# Designing an antibody against a Kribbella RidA family protein

The starting design was an antibody Fv, modelled against a RidA family protein from Kribbella. All structures and outcomes here came from a prediction model and may not reflect real binding.

Target: MTISRTNPDGLHSTPGYHHVTKVQADTLIYLAGQCPLAPSGDLAEGGLNGQTAQVIDNILTALAAAGAGPDDVVRTVIYVNSSDRDELGAVWTQLNESPLAPAFASASTLLGVAQLGFTGQLVEIDVTAAL

Starting design: VH: QVQLVQSGAEVKKPGSSVKVSCKASGYTYTADIAHWVRQAPGQGLEWIGYINSGMDFTEYNQKFKDKATITADESTNTAYMELSSLRSEDTAVYYCARWQGGRAYWGQGTLVTVSS VL: DIQMTQSPSTLSASVGDRVTITCSASSSVYQLHWYQQKPGKAPKLLIYTIKTLLSGVPARFSGSGSGTEFTLTISSLQPDDFATYYCHQTSFSSRTFGQGTKVEVK

Predicted starting complex, target first:
């Protein structure tokens, strides 16, 4: 299994992700979009910060159950229910300070969105890994 | 191995300013996020603020919002903190820190002494 | 700002003792970390987000808690553990340390 992460000449500087993630692997692992629900089904408290922390934990748990870790992540899409660029920046910072940070070195997309699926949901992260 | 190396100790007069640098090396890297924390003699730790230079994004502790200015130079992997209108109460060790991947990397600290 | 209050401020203990340090927040906290600091040294992160031990941190350290109340426990104090311990909460716009707990030789 080989994962390479590169920023080719001619593309802009990034805030930590790589423009290109190239994968040669036997297994692809798709996580469902991870939501800020505790194992009880309750929405995590603490607004965007607390919900992001719960999503980080949920992704780590789901990756581990699939036999993968953050270094095996090849693609992320980060959805934030916000029109405030500063909130998107704060989420990106929190993700990169967390144990999940290696996942965001791969090809990543960060979006503000008008709505997410669960009542009160402020963040959702889509993750693809490879083994 | 990751190293954060800060500029040397400073002795300053009240009312002046100081700029402390923090250069990162050995850093295996995704995001360029640098924090500043101070510790006055015999006191605890106080968070000052951070810069995420890749996002052009800063946040400050409200206490330091009019005191500190945090900047970075990505080409040299160096973060800076400037303190203005120094008072004797600003005498402290100032640390840079990079909290990343669930790990914490700290500089050696820079003693800034403000005395008349 | 969320204020973090540690208890006790100073703790006298002997090698082999079980040590418990508490941290109380003025409002609910969702990301709380524990640091160790020795004189003249930068702080060292021990526990990320309530209970996750960093690599190389001895298993005698553990963290627990939720909401406004959090605990660092050293199950059997060793000579290397005499230090000052800080809790640290990391909300986006408020990142505050407790005032510290000094663990010293009895």

Antibody residues are labelled HC (heavy chain) or LC (light chain) and numbered sequentially along each chain. Unlabelled residues belong to the target.

The HC loops lay along the helix running from Arg85 to Glu97 and reached the Pro15 loop. The LC covered the Asn49 helix and Pro99. Glu97 sat between the chains, hydrogen bonded to HC His35 and paired with LC Arg95. Each candidate was compared with the reference, the best design up to that point.

## Tryptophan in place of HC Tyr50, phenylalanine in place of LC Tyr48, lysine in place of LC Arg95

HC Tyr50 rested on Thr93, LC Tyr48 on Pro99, and LC Arg95 formed the Glu97 salt bridge. In sum, the prediction was a large setback.

All three contacts survived, and LC Phe48 added Ser98. However, HC Asn52 lost its hydrogen bond to Thr93, and HC Thr30 and HC Phe57 lost some packing. The bulky tryptophan may have disturbed its neighbors.

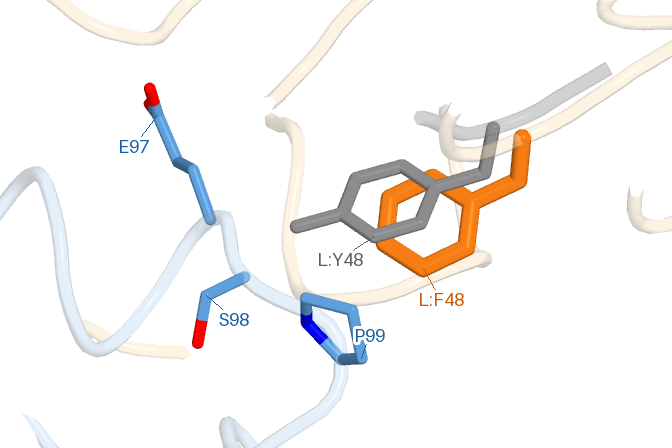
Phenylalanine in place of LC Tyr48 near Glu97, Ser98 and Pro99, with the old side chain overlaid in gray, the new in orange and the target in blue. Here and below, any dashes link polar atoms that lie close in one sampled model; the discussion ignores those that don't recur across predictions.

## Glycine in place of HC Asp56, tyrosine in place of LC Gln31, leucine in place of LC Tyr48

HC Asp56 grazed Arg85, LC Gln31 hydrogen bonded to Asn49 and Gln94, and LC Tyr48 touched Pro99. These mutations were expected to weaken binding.

HC Gly56 made no lasting contact, while LC Leu48 kept Pro99. LC Tyr31 lay against Ala53, Ile56 and Gln94 without either hydrogen bond, perhaps a poor trade beside these amides. HC Gly102 also lost its backbone bond to Glu97.

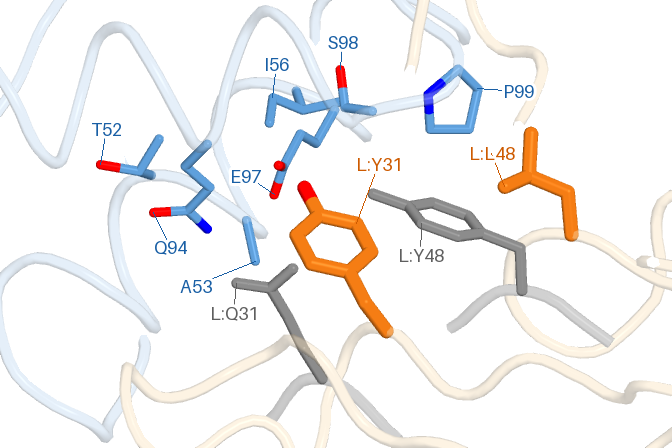
Tyrosine in place of LC Gln31 and leucine in place of LC Tyr48, with Ala53, Ile56, Gln94 and Pro99.

## Phenylalanine in place of HC Gly54, arginine in place of LC Phe92

HC Gly54 brushed Pro15, and LC Phe92 nestled among Leu48, Asn49, Ala90 and Gln94. The variant was predicted to associate far less readily than the reference.

HC Phe54 covered Ser13 through Pro15, but LC Arg92 only skimmed Asn49. A flexible, charged side chain probably suited this partly greasy site between helices poorly.

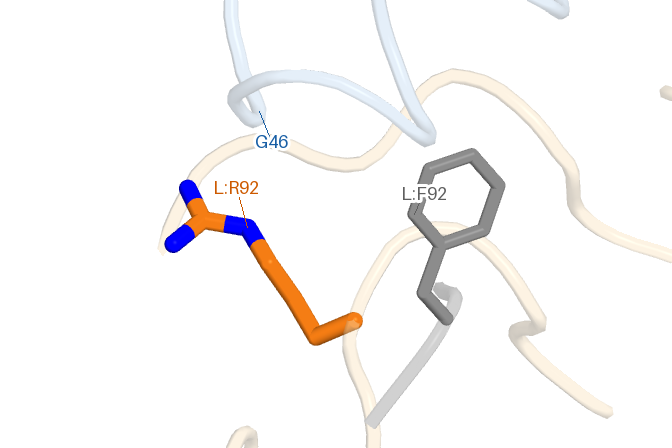
Arginine in place of LC Phe92 near Gly46, with the old binder overlaid.

## Leucine in place of HC Ile33 and of HC Gly54

HC Ile33 touched Thr93 and Glu97, while HC Gly54 lay at the edge of Pro15. Applied to the reference, the pair strongly disfavored modelled binding.

HC Leu54 reached Thr14 and Pro15, but HC Leu33 let go of Glu97. HC Ala31 and HC Phe57 also lost helix contacts, suggesting that the loops sat less snugly.

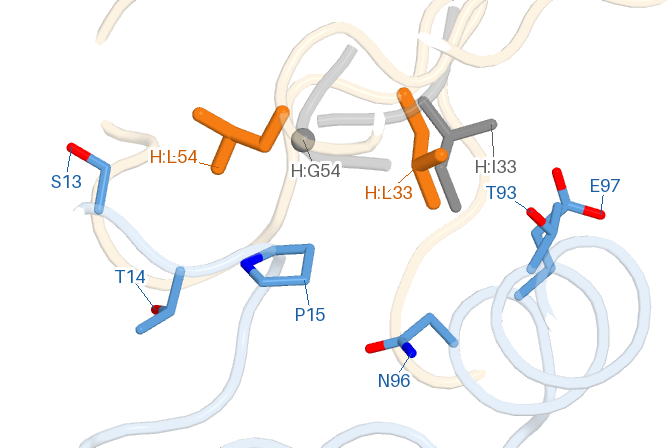
Leucine in place of HC Ile33 and HC Gly54, with Thr14, Pro15, Thr93 and Glu97.

## Phenylalanine in place of HC Ile33, asparagine in place of HC Gly54, tyrosine in place of LC Phe92

The old residues met Thr93 and Glu97, the edge of Pro15, and the site between helices, respectively. Per the model, this candidate probably impaired recognition severely.

No reliable binding arrangement emerged, so contacts could not explain the result.

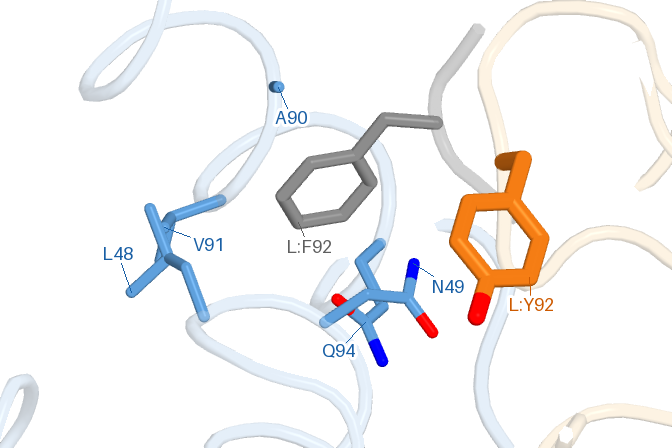
Tyrosine in place of LC Phe92, with Leu48, Asn49, Ala90 and Gln94.

## Leucine in place of HC Tyr50, tyrosine in place of LC Phe92

HC Tyr50 leaned on Thr93, and LC Phe92 bridged the two helices. Introduced together, these mutations were a predicted improvement and entered the reference.

HC Leu50 retained Thr93. LC Tyr92 kept the ring's packing and added a hydrogen bond to Gln94, plausibly a benefit of its hydroxyl. New hydrogen bonds also joined LC Tyr30 to Glu45 and the LC Thr90 backbone to Asn49. Neither mutation was tested alone.

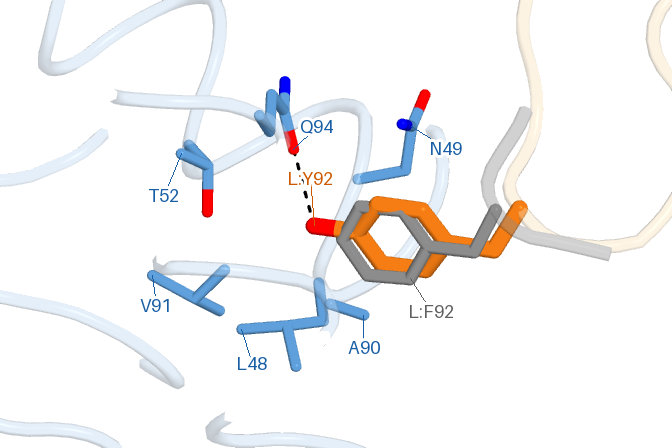
Tyrosine in place of LC Phe92, with Leu48, Asn49, Val91 and Gln94.

## Tyrosine in place of HC Phe57, leucine in place of LC Gln31, lysine in place of LC Tyr48

HC Phe57 covered Asp86, Gly89 and Ala90. LC Gln31 bonded to Gln94, and LC Tyr48 lay over Ser98 and Pro99. Overall, the predicted change was about neutral, and the reference stood.

The antibody shifted. HC Tyr57 added Thr93, while LC Leu31 met Pro99 and LC Lys48 disengaged. Gains and losses may have cancelled.

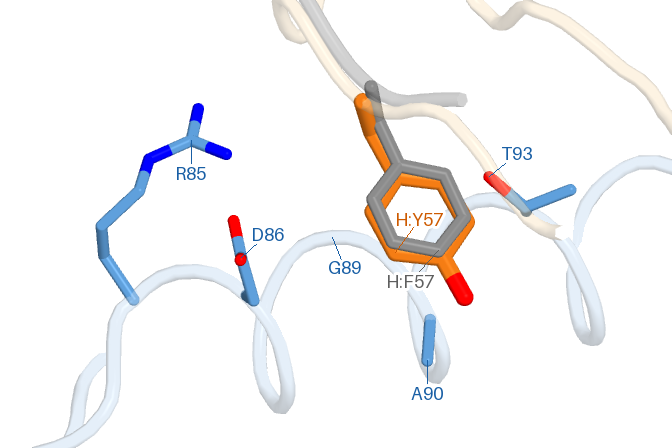
Tyrosine in place of HC Phe57, with Asp86, Gly89, Ala90 and Thr93.

## Asparagine in place of HC Thr30, isoleucine in place of HC Phe57 and of LC Tyr92

HC Thr30 grazed Gly16, while both rings lay against helices, on either side of Ala90. This set was expected to weaken binding greatly.

HC Asn30 made only glancing contacts, HC Ile57 kept just Gly89, and LC Ile92 had no stable partner. Branched side chains apparently could not replace the broad ring faces.

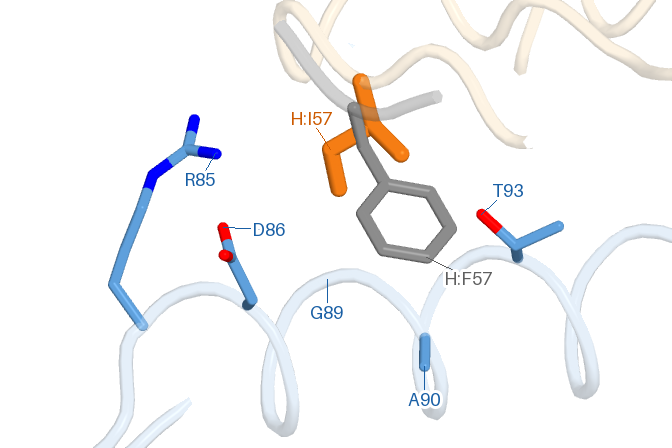
Isoleucine in place of HC Phe57, with Asp86, Gly89 and Ala90.

## Asparagine in place of HC Phe57, tryptophan in place of LC Tyr92

HC Phe57 covered the Gly89 patch, and LC Tyr92 packed between helices, bonded to Gln94. The variant was predicted to associate less readily than the reference.

HC Asn57 merely skimmed the helix, and LC Trp92 only brushed Asn49. The latter site seemed to need a ring of a particular size.

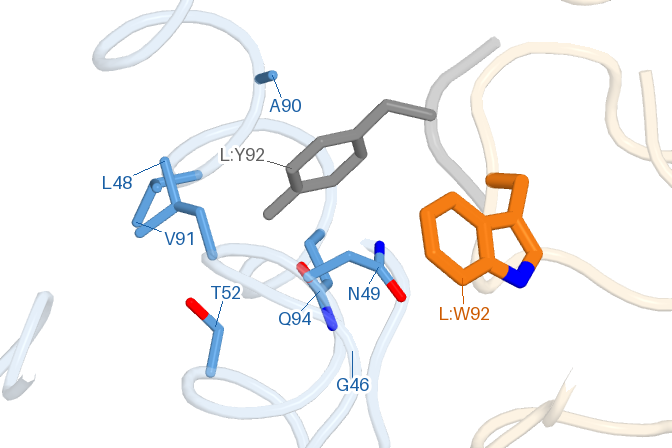
Tryptophan in place of LC Tyr92, with Leu48, Asn49, Ala90 and Gln94.

## Arginine in place of HC Met55, phenylalanine in place of LC Ser91

HC Met55 touched Pro15 and Trp92, with a backbone hydrogen bond to Arg85. LC Ser91 grazed Asn49. Applied to the reference, these mutations heavily disfavored computed binding.

The model found no dependable pose. Placing a positive charge by a nonpolar patch and Arg85 was one possible cause, but no contacts could confirm it.

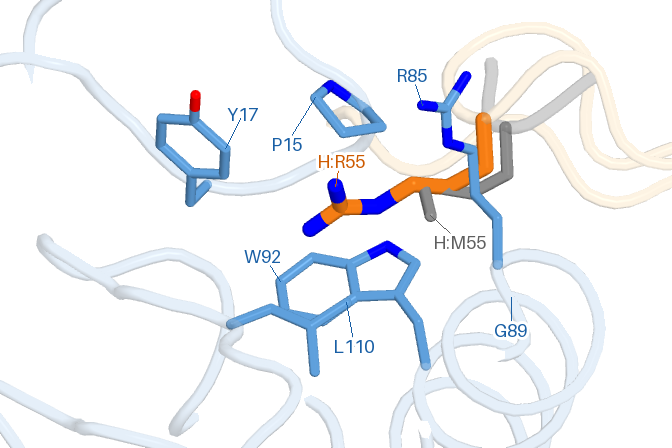
Arginine in place of HC Met55, with Pro15, Arg85 and Trp92.

## Threonine in place of HC Ser53, leucine in place of HC Ala104

Neither old residue made lasting contact with the target. Per the model, the pair probably enhanced recognition, and both were carried forward.

The new residues stayed off the target too. HC Tyr29 gained hydrogen bonds to Thr14 and packing on Gly16, while the recently gained LC Tyr30 and LC Thr90 bonds disappeared. The effect was presumably indirect, perhaps through loop shape.

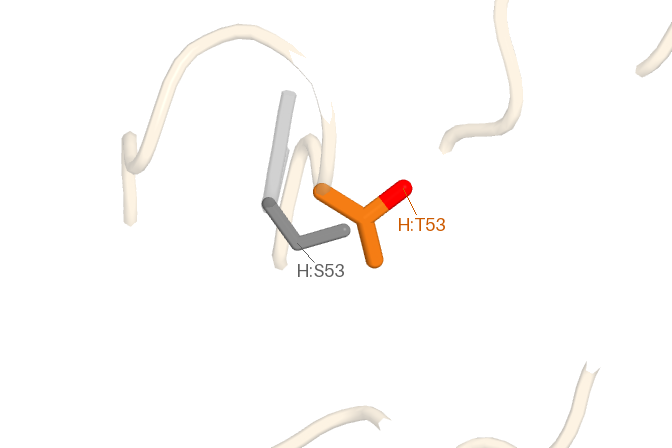
Threonine in place of HC Ser53, with no target residue close enough to draw.

## Phenylalanine in place of HC Tyr29, leucine in place of HC Ala31, glycine in place of HC Asp56

HC Tyr29 bonded to Thr14 and touched Asn7, Gly16 and His18. HC Ala31 met Asn96, and HC Asp56 brushed Arg85. Introduced together, the mutations were a setback for predicted binding.

HC Leu31 added Pro15 and Gly16, but HC Phe29 and HC Gly56 had no steady contacts. The missing hydroxyl may have helped anchor the ring.

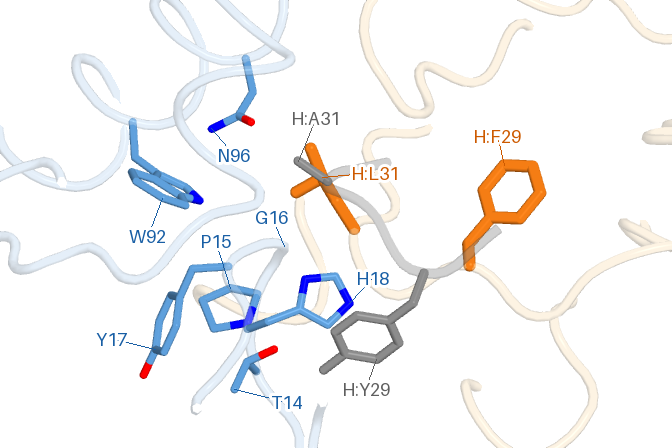
Phenylalanine in place of HC Tyr29 and leucine in place of HC Ala31, with Thr14, Gly16, His18 and Asn96.

## Aspartate in place of HC Asn52, valine in place of HC Gly54, threonine in place of LC Gln31

HC Asn52 bonded to Thr93, HC Gly54 skimmed Pro15, and LC Gln31 linked Asn49 and Gln94. The computed verdict was a setback.

HC Asp52 kept its bond and HC Val54 pressed on Pro15, but HC Tyr29 lost Thr14. LC Thr31 held only Asn49, probably being too short to span both helices.

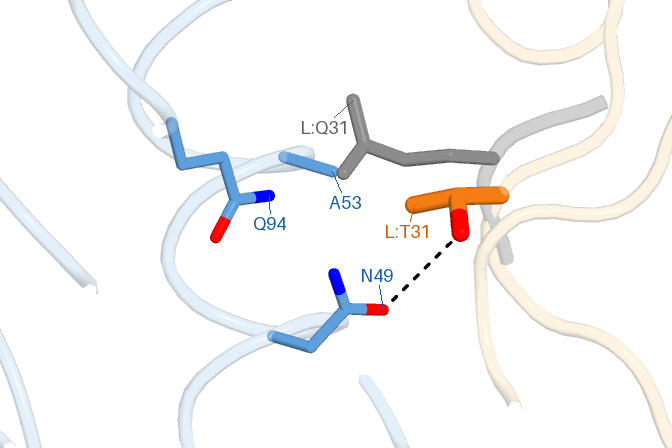
Threonine in place of LC Gln31, with Asn49, Ala53 and Gln94.

## Glutamine in place of HC Met55, histidine in place of LC Arg95

HC Met55 lay against Pro15 and Trp92, and LC Arg95 paired with Glu97. These mutations were expected to weaken binding sharply.

HC Gln55 left that patch for Gly89 and a hydrogen bond to Thr93. LC His95, shorter and mostly uncharged, lost the salt bridge. Either loss could have mattered.

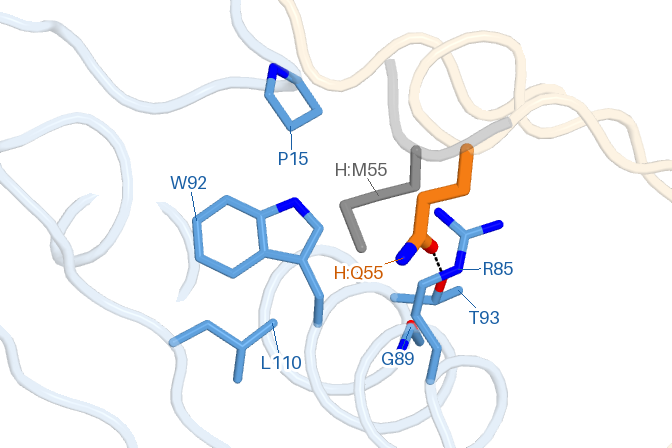
Glutamine in place of HC Met55, with Pro15, Gly89, Trp92 and Thr93.

## Tyrosine in place of HC Leu50, leucine in place of HC Asn52, glutamine in place of LC Leu54

HC Leu50 touched Thr93, HC Asn52 hydrogen bonded to it, and LC Leu54 had no steady contact. The variant was predicted to associate more readily and became the reference.

The restored HC Tyr50 took over the Thr93 bond, while HC Leu52 packed against Trp92, a plausibly better division of polar and nonpolar roles. LC Gln54 stayed off the target. HC Glu74 gained a bond to Ser13, and LC Thr49 and LC Thr52 reached Pro99, although HC Tyr29 lost Thr14.

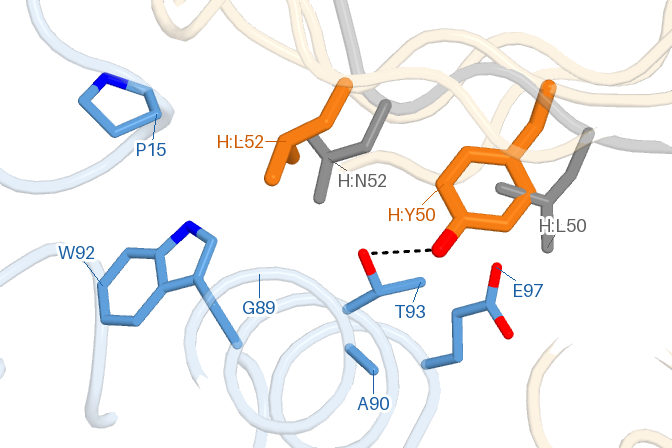
Leucine in place of HC Asn52 and tyrosine in place of HC Leu50, with Trp92 and Thr93.

## Tyrosine in place of HC Ile33, serine in place of HC Phe57

HC Ile33 touched Thr93, Asn96 and Glu97, while HC Phe57 covered Asp86 and Gly89. Applied to the reference, the pair strongly disfavored predicted binding.

HC Tyr33 kept only Asn96, and HC Ser57 lost the helix, probably for lack of reach. LC Gln31 also lost its Asn49 bond.

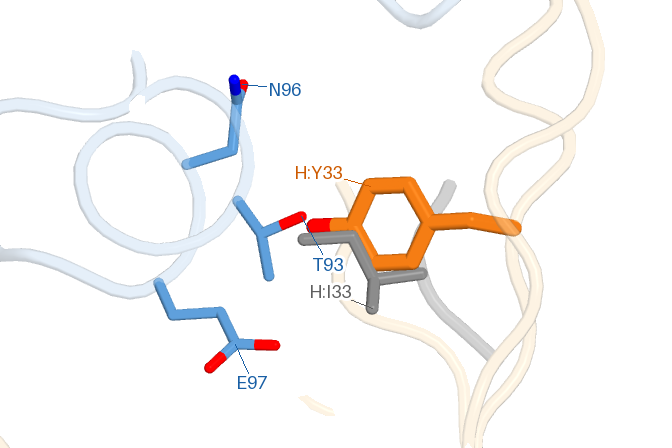
Tyrosine in place of HC Ile33, with Thr93, Asn96 and Glu97.

## The final design and what the target wants

The best design carried HC Leu52, HC Thr53, HC Leu104, LC Gln54 and LC Tyr92, with HC Tyr50 restored. It was predicted to bind far better than the start, with a confidently modelled interface.

Final design: VH: QVQLVQSGAEVKKPGSSVKVSCKASGYTYTADIAHWVRQAPGQGLEWIGYILTGMDFTEYNQKFKDKATITADESTNTAYMELSSLRSEDTAVYYCARWQGGRLYWGQGTLVTVSS VL: DIQMTQSPSTLSASVGDRVTITCSASSSVYQLHWYQQKPGKAPKLLIYTIKTLQSGVPARFSGSGSGTEFTLTISSLQPDDFATYYCHQTSYSSRTFGQGTKVEVK

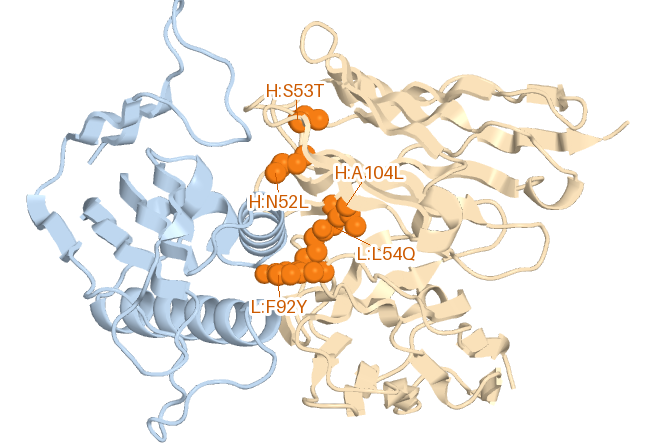
The final complex, with the target pale blue, the binder pale orange and side chains differing from the start as orange spheres.

Because mutations came in groups, preferences at single positions remain inferences. The predictions favored a close fit along the Arg85 to Glu97 helix: phenylalanine or tyrosine at HC 57 over Gly89, compact HC Ile33 beside Thr93, and HC Tyr50 bonding to Thr93 while HC Leu52 covered Trp92. Nonpolar HC Met55 suited Pro15, and Glu97 was best served by LC Arg95 with HC His35.

Between the helices, they favored a single aromatic ring at LC 92, with tyrosine also bonding to Gln94, and LC Gln31 spanning Asn49 and Gln94.

They argued against enlarging HC Gly54, replacing HC Ile33, tryptophan at HC 50, polar side chains at HC 55, non-aromatic ones at HC 57, and arginine, isoleucine or tryptophan at LC 92. New contacts at the rim generally failed to offset losses along the helices.